Substitutions in a minibinder against a Synechococcus ferritin-like protein

The starting design is a 63-residue minibinder that lays its first helix across a largely helical site on a ferritin-like domain-containing protein from an unclassified Synechococcus. The structures and outcomes described here are all computed, not measured.

Target sequence: MGSVHPRVLAALGRALSLELTSVQQYITHACLADLWQLNEPAALFRSEAGAEMQHSERIIQCMLSLGVAPASSQLRPVSSAEDLEGLLLADIQLENDLIFHYTESMRFCLLISDHLHVNFFKSLLEEEQQHAADLVKWLKVLQES

Starting binder: DEEKLEELKEKYKDQLYVLAAIELLIVKNKDNPRFRRYFEKRYKEQKKEAIKTKRKIKKEEAK

In silico complex, binder last:
């Protein structure tokens, strides 16, 4: 079994919980966009849900490689809204929560010279930064109109 | 009147979000020519509808 600091294991577990929450939230938002007859927004939300599912798989693979089975993830309540602007604001907040968690996880791994997990969290961080940037760009369409 | 104008503005707002979503989908599918061409066609169609809505808003505001 790999030896890893307990706080890194805790960080992986929290990351999994956040990523699975984001999958459920993006799917919920896609279904809401469908109900509103906004097919392309629905497709974009589903694309984001797929990306977060891939992140969940990478976290699970990492945990299994360390000899730890994922415990039952407790999903956080999904955020919803009555229009696209509100959905985007909720999704940006969730992406910012992911960015914060990956940033702090990466910094701790660096502090303890766990460079394998520095690179692991850095990869996820960079992808979530791109997701947040895309959502912000999408949201800004109303600010320019 | 004011209720009609508000309805048109909300429709236009949704149309702008749809157009922005299509732009992102085109980027996300740049390596899949079938999906890219589909979304490019959708963009043209939705842009035409958004222009019609904007013209109706301007007409209503002139009253």
């Amino acid at each position: 079994m790999g030896s890893v600091h307990p706080r890194v294991l805790a960080a992986l577990g929290r990351a999994l919980s956040l990523e699975l929450t984001s999958v459920q939230q993006y799917i919920t938002h896609a279904c809401l966009a469908d109900l509103w007859q906004l097919n392309e927004p629905a497709a974009l939300f589903r694309s984001e849900a797929g990306a977060e599912m891939q992140h969940s798989e990478r976290i699970i693979q990492c945990m299994l490689s360390l000899g730890v089975a994922p415990a039952s993830s407790q999903l956080r309540p999904v955020s919803s809204a009555e229009d696209l602007e509100g959905l985007l604001l909720a999704d940006i907040q969730l992406e910012n929560d992911l960015i914060f968690h990956y940033t702090e996880s990466m910094r701790f791994c660096l502090l303890i010279s766990d460079h394998l997990h520095v690179n692991f969290f850095k990869s996820l961080l960079e992808e979530e930064q791109q997701h947040a940037a895309d959502l912000v760009k999408w949201l800004k369409v109303l600010q320019e109109s | 009147d004011e209720e009609k104008l508000e309805e048109l503005k909300e429709k236009y707002k949704d149309q702008l979000y749809v157009l922005a979503a299509i732009e992102l989908l085109i980027v996300k599918n740049k390596d899949n020519p079938r999906f890219r061409r589909y979304f490019e066609k959708r963009y043209k169609e939705q842009k035409k509808e958004a222009i019609k809505t904007k013209r109706k808003i301007k007409k209503e505001e002139a009253k």

The binder's Tyr17 sits among the target's Leu84, Leu88, Trp138 and Leu142, while its Val18, Ala21, Leu24 and Leu25 cover the neighbouring surface around the target's Glu40, Pro41 and Leu44. Salt bridges border this patch, running from binder Lys13 to target Glu85, from Lys28 to Glu48 and Asp134, and from Arg42, on the second helix, to Glu40. Each variant is made from the current lead, initially this design, and compared with it.

1. After Leu16Lys, Ile22Gly and Phe39Trp, the binder is predicted to bind tighter. Positions 16 and 22 largely give up their packing on the target's Val141 and Glu40, respectively. On the second helix, however, Trp39 lies against the target's Glu40 and Ala43, where phenylalanine only grazed Glu40. The broader ring is a plausible source of the gain, though it is not tested alone. This variant becomes the current lead.

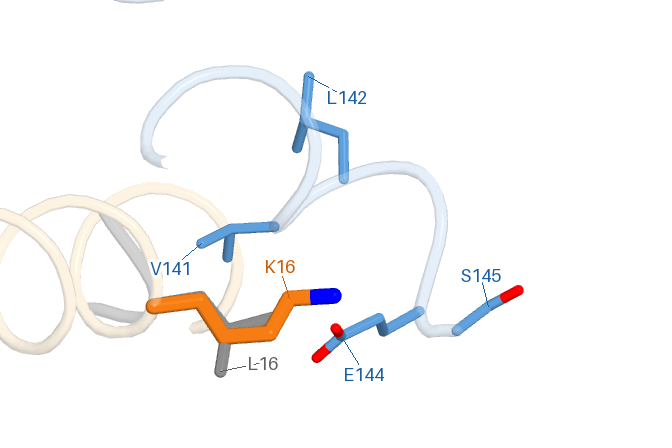
Leu16Lys beside target Val141 and Ser145, with the old side chain gray, the new one orange and target residues blue. Throughout, dashed lines are the polar contacts of just the one model drawn; a bond that most other predictions lack is treated as absent in the text.

2. With Lys13His, Ala20Ile and Lys28Phe introduced, predicted affinity falls sharply. No reliable bound structure emerges, so we can reason only from the lead. There the two lysines pair with the target's Glu85 and Glu48, and neither replacement offers a dependable positive charge. Isoleucine may also crowd the target's Val141.

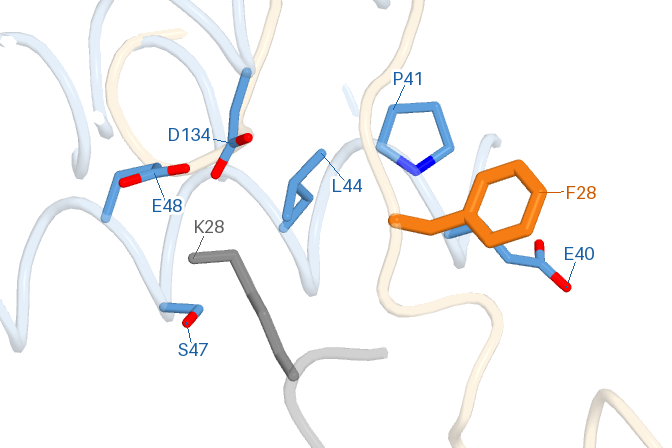
Lys28Phe, laid onto the earlier design's pose, near target Leu44, Glu48 and Asp134.

3. Once Ala21Ile, Leu25Met and Gln46His are made, the binder is expected to grip far more loosely than the current lead. Its placement becomes uncertain. Ala21 normally nestles against the target's Glu40, Pro41 and Trp138, where a branched side chain may not fit, although disturbing Leu25 on the target's Ala43 and Leu44 could matter too.

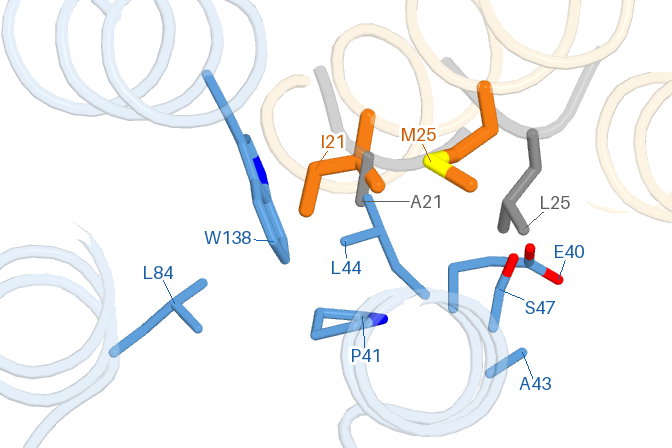
Ala21Ile and Leu25Met with target Glu40, Pro41, Leu44 and Trp138.

4. After Asp14Glu, Lys16Gln and Gln46Ala, the binder is predicted to bind more loosely. The longer Glu14 reaches the target's Leu38, Gln16 still just brushes Val141, and Ala46 drops a marginal contact with Glu40. These small changes explain little, but the binder's Tyr17 also stops packing on the target's Trp138, which may be the real cost.

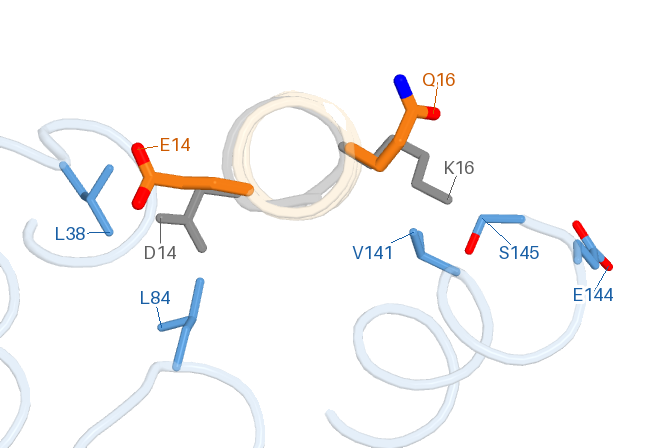
Lys16Gln and Asp14Glu near target Val141 and Leu38.

5. With Glu6Lys, Val18Asn and Gly22Ile, predicted affinity drops steeply. The binder finds no convincing position on the target. Glu6 has no stable contact to lose, and isoleucine was accommodated at 22 in the starting design. Suspicion therefore falls on Asn18, which puts a polar amide where valine meets the target's Leu38, Glu40 and Pro41.

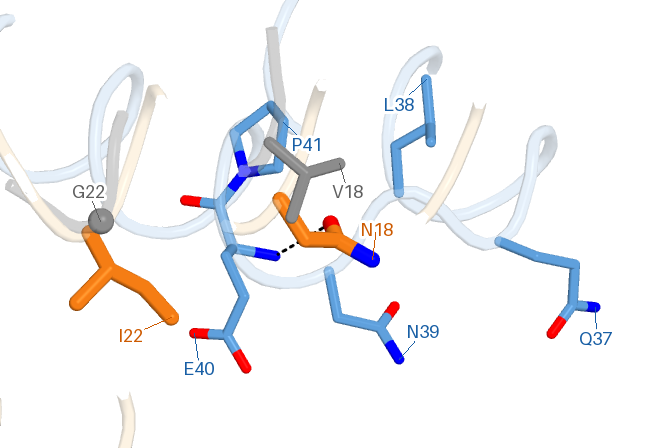
Val18Asn and Gly22Ile beside target Leu38, Glu40 and Pro41.

6. Once Tyr17Lys, Val18Leu and Arg42Asn are made, the modelled grip is much weaker. The binding mode is left unresolved. Lysine brings a charge into the target's hydrophobic patch around Leu84, Leu88 and Trp138, leucine reshapes the contact with Pro41, and asparagine cannot replace the salt bridge to Glu40. Any of these could be responsible.

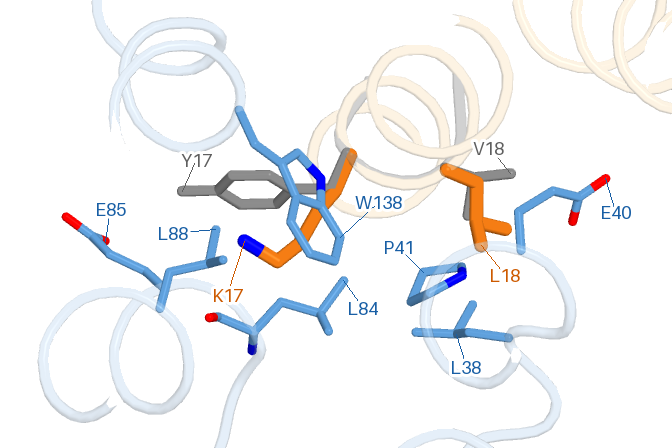
Tyr17Lys and Val18Leu, laid onto the earlier design's pose, with target Pro41, Leu84 and Trp138.

7. After Val18Arg and Leu24Met, the binder is expected to bind far more loosely. Yet the new contacts look attractive: Arg18 forms a salt bridge with the target's Glu40, and Met24 extends beyond Leu44 to Asp134 and Trp138. Against that, position 18 leaves the target's Pro41, and the binder's Arg42 loses its packing on Glu40, perhaps because the two arginines compete.

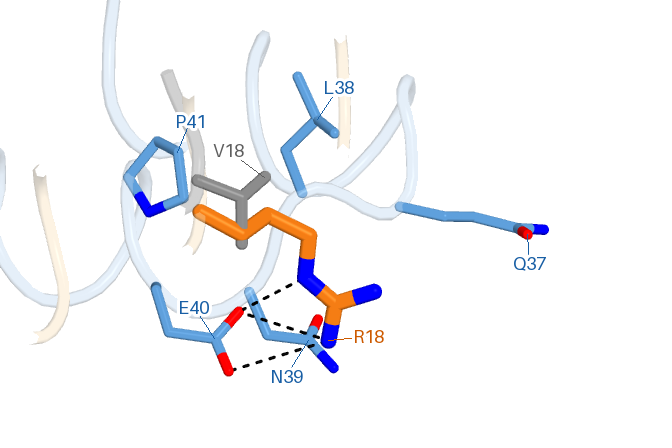
Val18Arg beside target Leu38, Glu40 and Pro41.

8. With Tyr17Trp and Gly22Arg introduced, computed affinity falls a long way. There is no trustworthy complex to inspect. Tryptophan may be too bulky for the space tyrosine occupies between the target's Leu84, Trp138 and Leu142. Arginine at 22 could in principle pair with the target's Glu40, but it too adds considerable bulk.

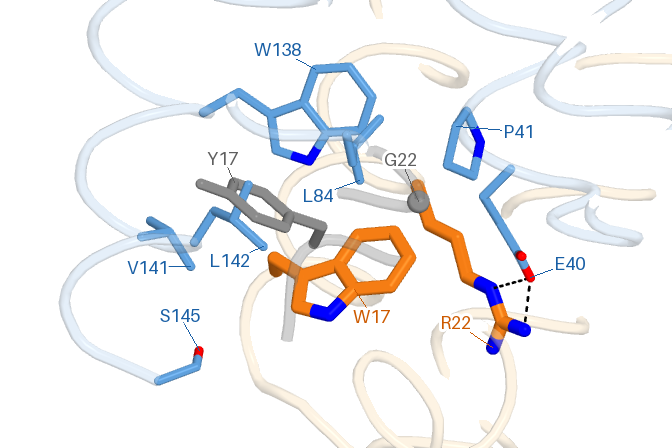
Tyr17Trp and Gly22Arg with target Glu40, Leu84, Trp138 and Leu142.

9. Once Lys13Leu and Gln46Tyr are made, the binder is predicted to hold much more loosely than the current lead. Neither new side chain keeps a stable contact, and the binder's Arg42 packs less against the target's Glu40. Gln46 contributed little, so the likelier cost is losing Lys13, with its salt bridge to the target's Glu85 and its packing on Leu142.

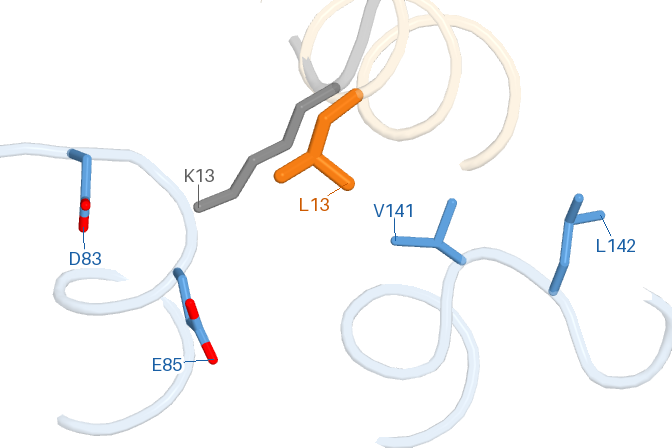
Lys13Leu near target Glu85 and Leu142.

10. After Val18Tyr and Gln46Asn, the binder is predicted to bind much more weakly. It cannot be placed with confidence. Since Gln46 only skims the target's Glu40, the simpler inference is that an aromatic ring does not fit valine's place against the target's Leu38 and Pro41.

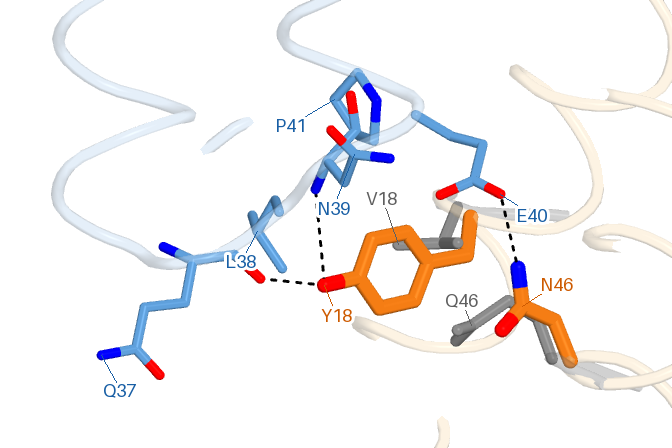
Val18Tyr and Gln46Asn near target Leu38, Glu40 and Pro41.

11. With Leu24Ala and Lys28Glu, predicted affinity declines severely. No dependable arrangement of the pair results. Both positions cover the target's Leu44 in the lead. Alanine would withdraw some of that cover, while glutamate would replace the salt bridge to the target's Glu48 with a likely repulsion.

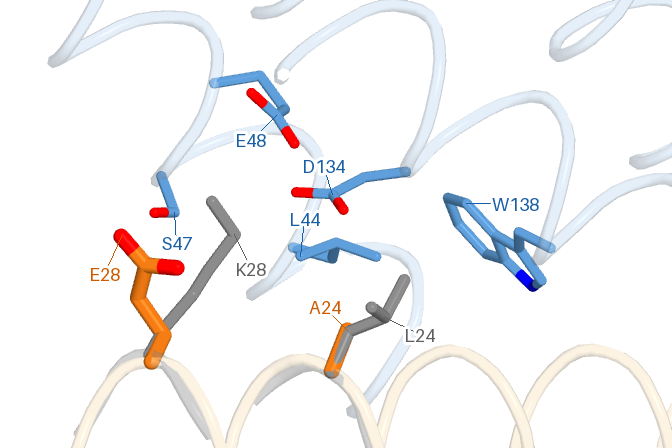
Lys28Glu and Leu24Ala, laid onto the earlier design's pose, with target Leu44, Glu48 and Asp134.

12. Once Asp14Tyr, Tyr17Leu and Lys28Arg are made, the binder is expected to grip more tightly than the current lead. Tyr14 rests on the target's Leu38. Leu17 covers less than tyrosine did but retains the target's Leu84, Leu142 and a backbone hydrogen bond to Trp138. Arg28 keeps the target's Leu44 and Glu48, adding a hydrogen bond to Ser47 and a salt bridge to Asp134. Its broad guanidinium group, able to serve several partners, may account for the gain. All three substitutions are carried forward.

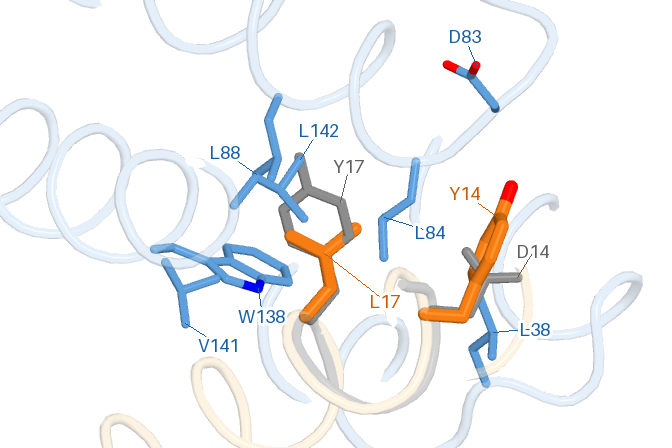
Tyr17Leu and Asp14Tyr with target Leu38, Leu84, Trp138 and Leu142.

13. After Arg28Lys and Trp39Tyr, the binder is predicted to bind more loosely. Lysine keeps the target's Leu44 and Glu48 but loses Ser47 and Asp134, and tyrosine touches Glu40 without reaching Ala43. This supports both arginine and tryptophan, without separating their contributions.

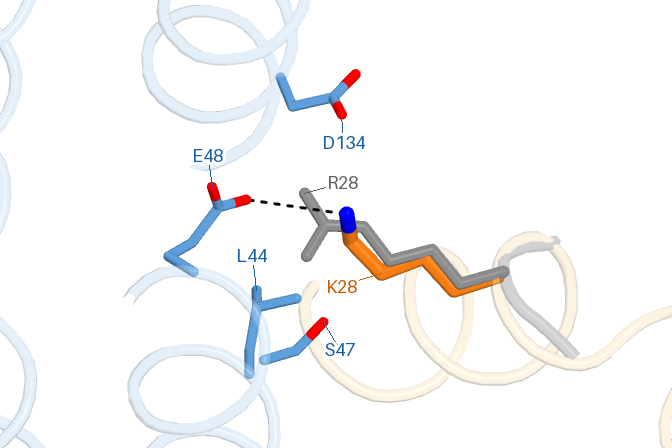
Arg28Lys with target Leu44, Ser47, Glu48 and Asp134.

14. With Ala20Arg, Ala21Glu and Gly22Asn introduced, modelled affinity drops greatly. The docking is too uncertain to read. In the lead, both alanines lie against the target's Trp138, so long, charged replacements probably hold the helix away. Glu21 would also bring its negative charge close to the target's Glu40.

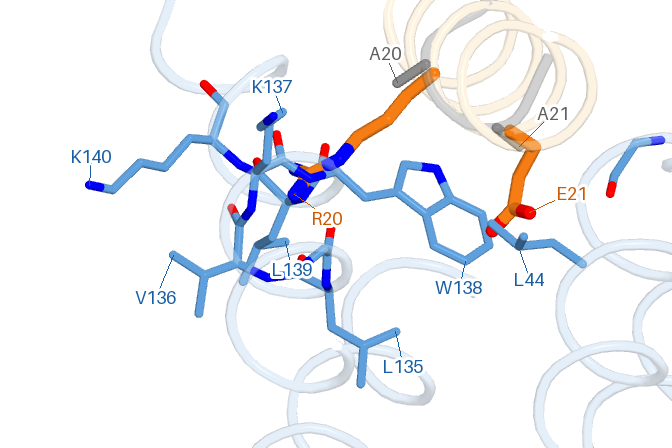
Ala21Glu and Ala20Arg, laid onto the earlier design's pose, near target Glu40, Leu44 and Trp138.

15. Once Val18Leu and Ala21Ile are made, the predicted grip is far looser. No well-defined complex forms in the model. Both substitutions preserve hydrophobicity but add volume against the target's Glu40 and Pro41, suggesting that shape matters here as well as chemistry.

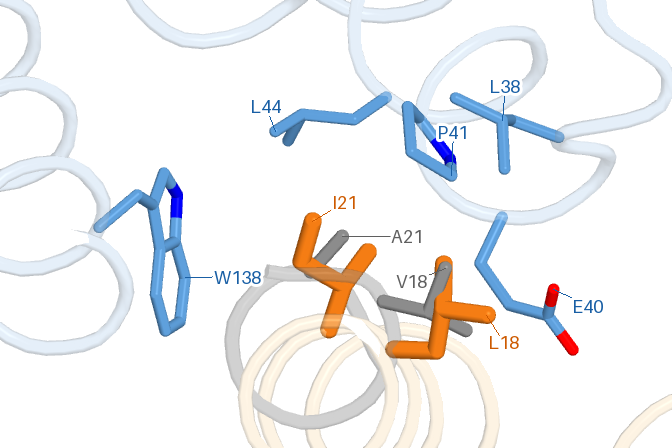
Ala21Ile and Val18Leu against target Glu40, Pro41 and Trp138.

16. After Val18Phe, Arg42Phe and Lys54Arg, the binder is expected to bind far less tightly. Where it would sit is unclear. Phe18 may crowd the target's Pro41, and Phe42 cannot maintain the salt bridge to Glu40. Lys54 hardly reaches the target's Ser145, making that conservative exchange the least likely cause.

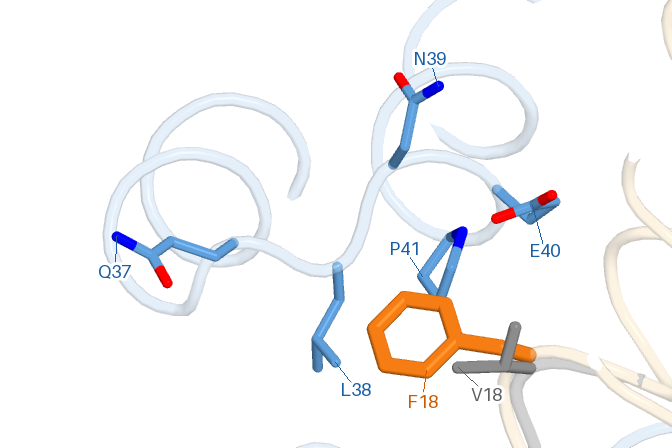
Val18Phe, laid onto the earlier design's pose, near target Leu38, Glu40 and Pro41.

17. With Tyr14Asp and Leu24Met introduced, predicted affinity rises. Restoring aspartate gives up the ring's contact with the target's Leu38, while Met24 keeps Leu44 and trades Asp134 for Trp138, a good partner for a flexible, sulfur-containing chain. The helix appears to resettle: binder Leu17, Val18 and Ala21 gain packing on target Trp138, Leu38 and Leu44, respectively, while Lys16, Ala20 and Arg42 each lose some. This becomes the current lead, and it suggests that Arg18, rather than Met24, was the liability in variant 7.

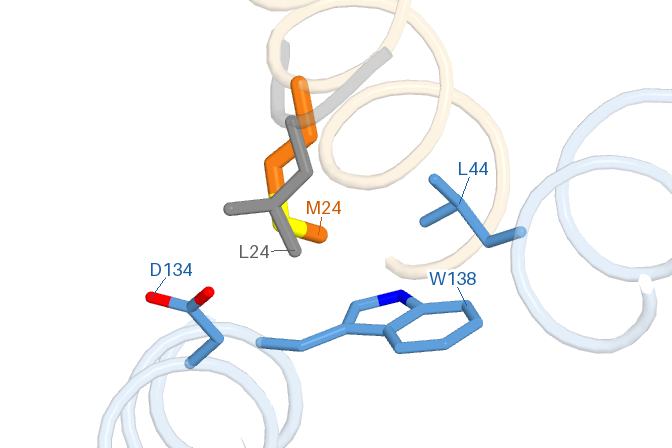
Leu24Met with target Leu44, Asp134 and Trp138.

18. Once Val18Arg, Leu19Ile and Glu49Ser are made, the binder is expected to grip much more loosely than the current lead. Positions 19 and 49 make no lasting target contact before or after. Arg18 retains the target's Leu38, Glu40 and Pro41 and adds a salt bridge to Glu40, so the contacts do not explain the loss. Still, every variant that replaces Val18 fares much worse.

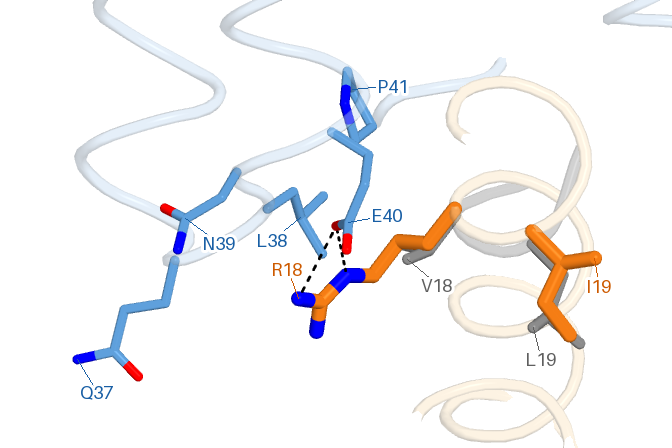
Val18Arg and Leu19Ile near target Leu38, Glu40 and Pro41.

The best design overall is variant 17, which carries Leu16Lys, Tyr17Leu, Ile22Gly, Leu24Met, Lys28Arg and Phe39Trp. It is predicted to bind far better than the start, with a confidently modelled interface.

Final binder: DEEKLEELKEKYKDQKLVLAAGEMLIVRNKDNPRFRRYWEKRYKEQKKEAIKTKRKIKKEEAK

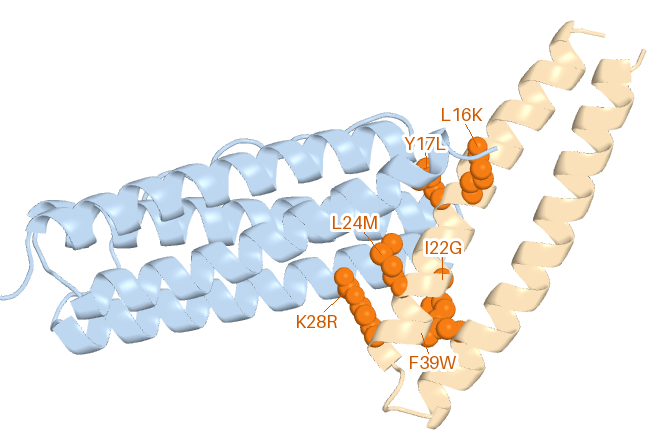
The final complex, with the target pale blue, the binder pale orange and side chains that differ from the start as orange spheres.

For this target, the predictions favor a close-fitting hydrophobic face on the binder's first helix. Leu17 sits among the target's Leu84, Leu88, Trp138 and Leu142. Compact Val18 meets the target's Leu38 and Pro41, and alanines at 20 and 21 leave room for its Val141 and Trp138. Met24 and Leu25 cover the target's Leu44, with Trp39 from the second helix resting on its Glu40 and Ala43.

Around that face they favor positive side chains matched to the target's acids: binder Lys13 with Glu85, Arg28 with Glu48 and nearby Ser47, and Arg42 with Glu40. They argue against extra bulk or polarity at binder positions 18, 20 and 21, lysine or tryptophan at 17, and loss of charge at 13, 28 or 42. Because substitutions always come in groups, these preferences are inferences, best supported for keeping Val18, where even a new salt bridge does not appear to make up for replacing the valine.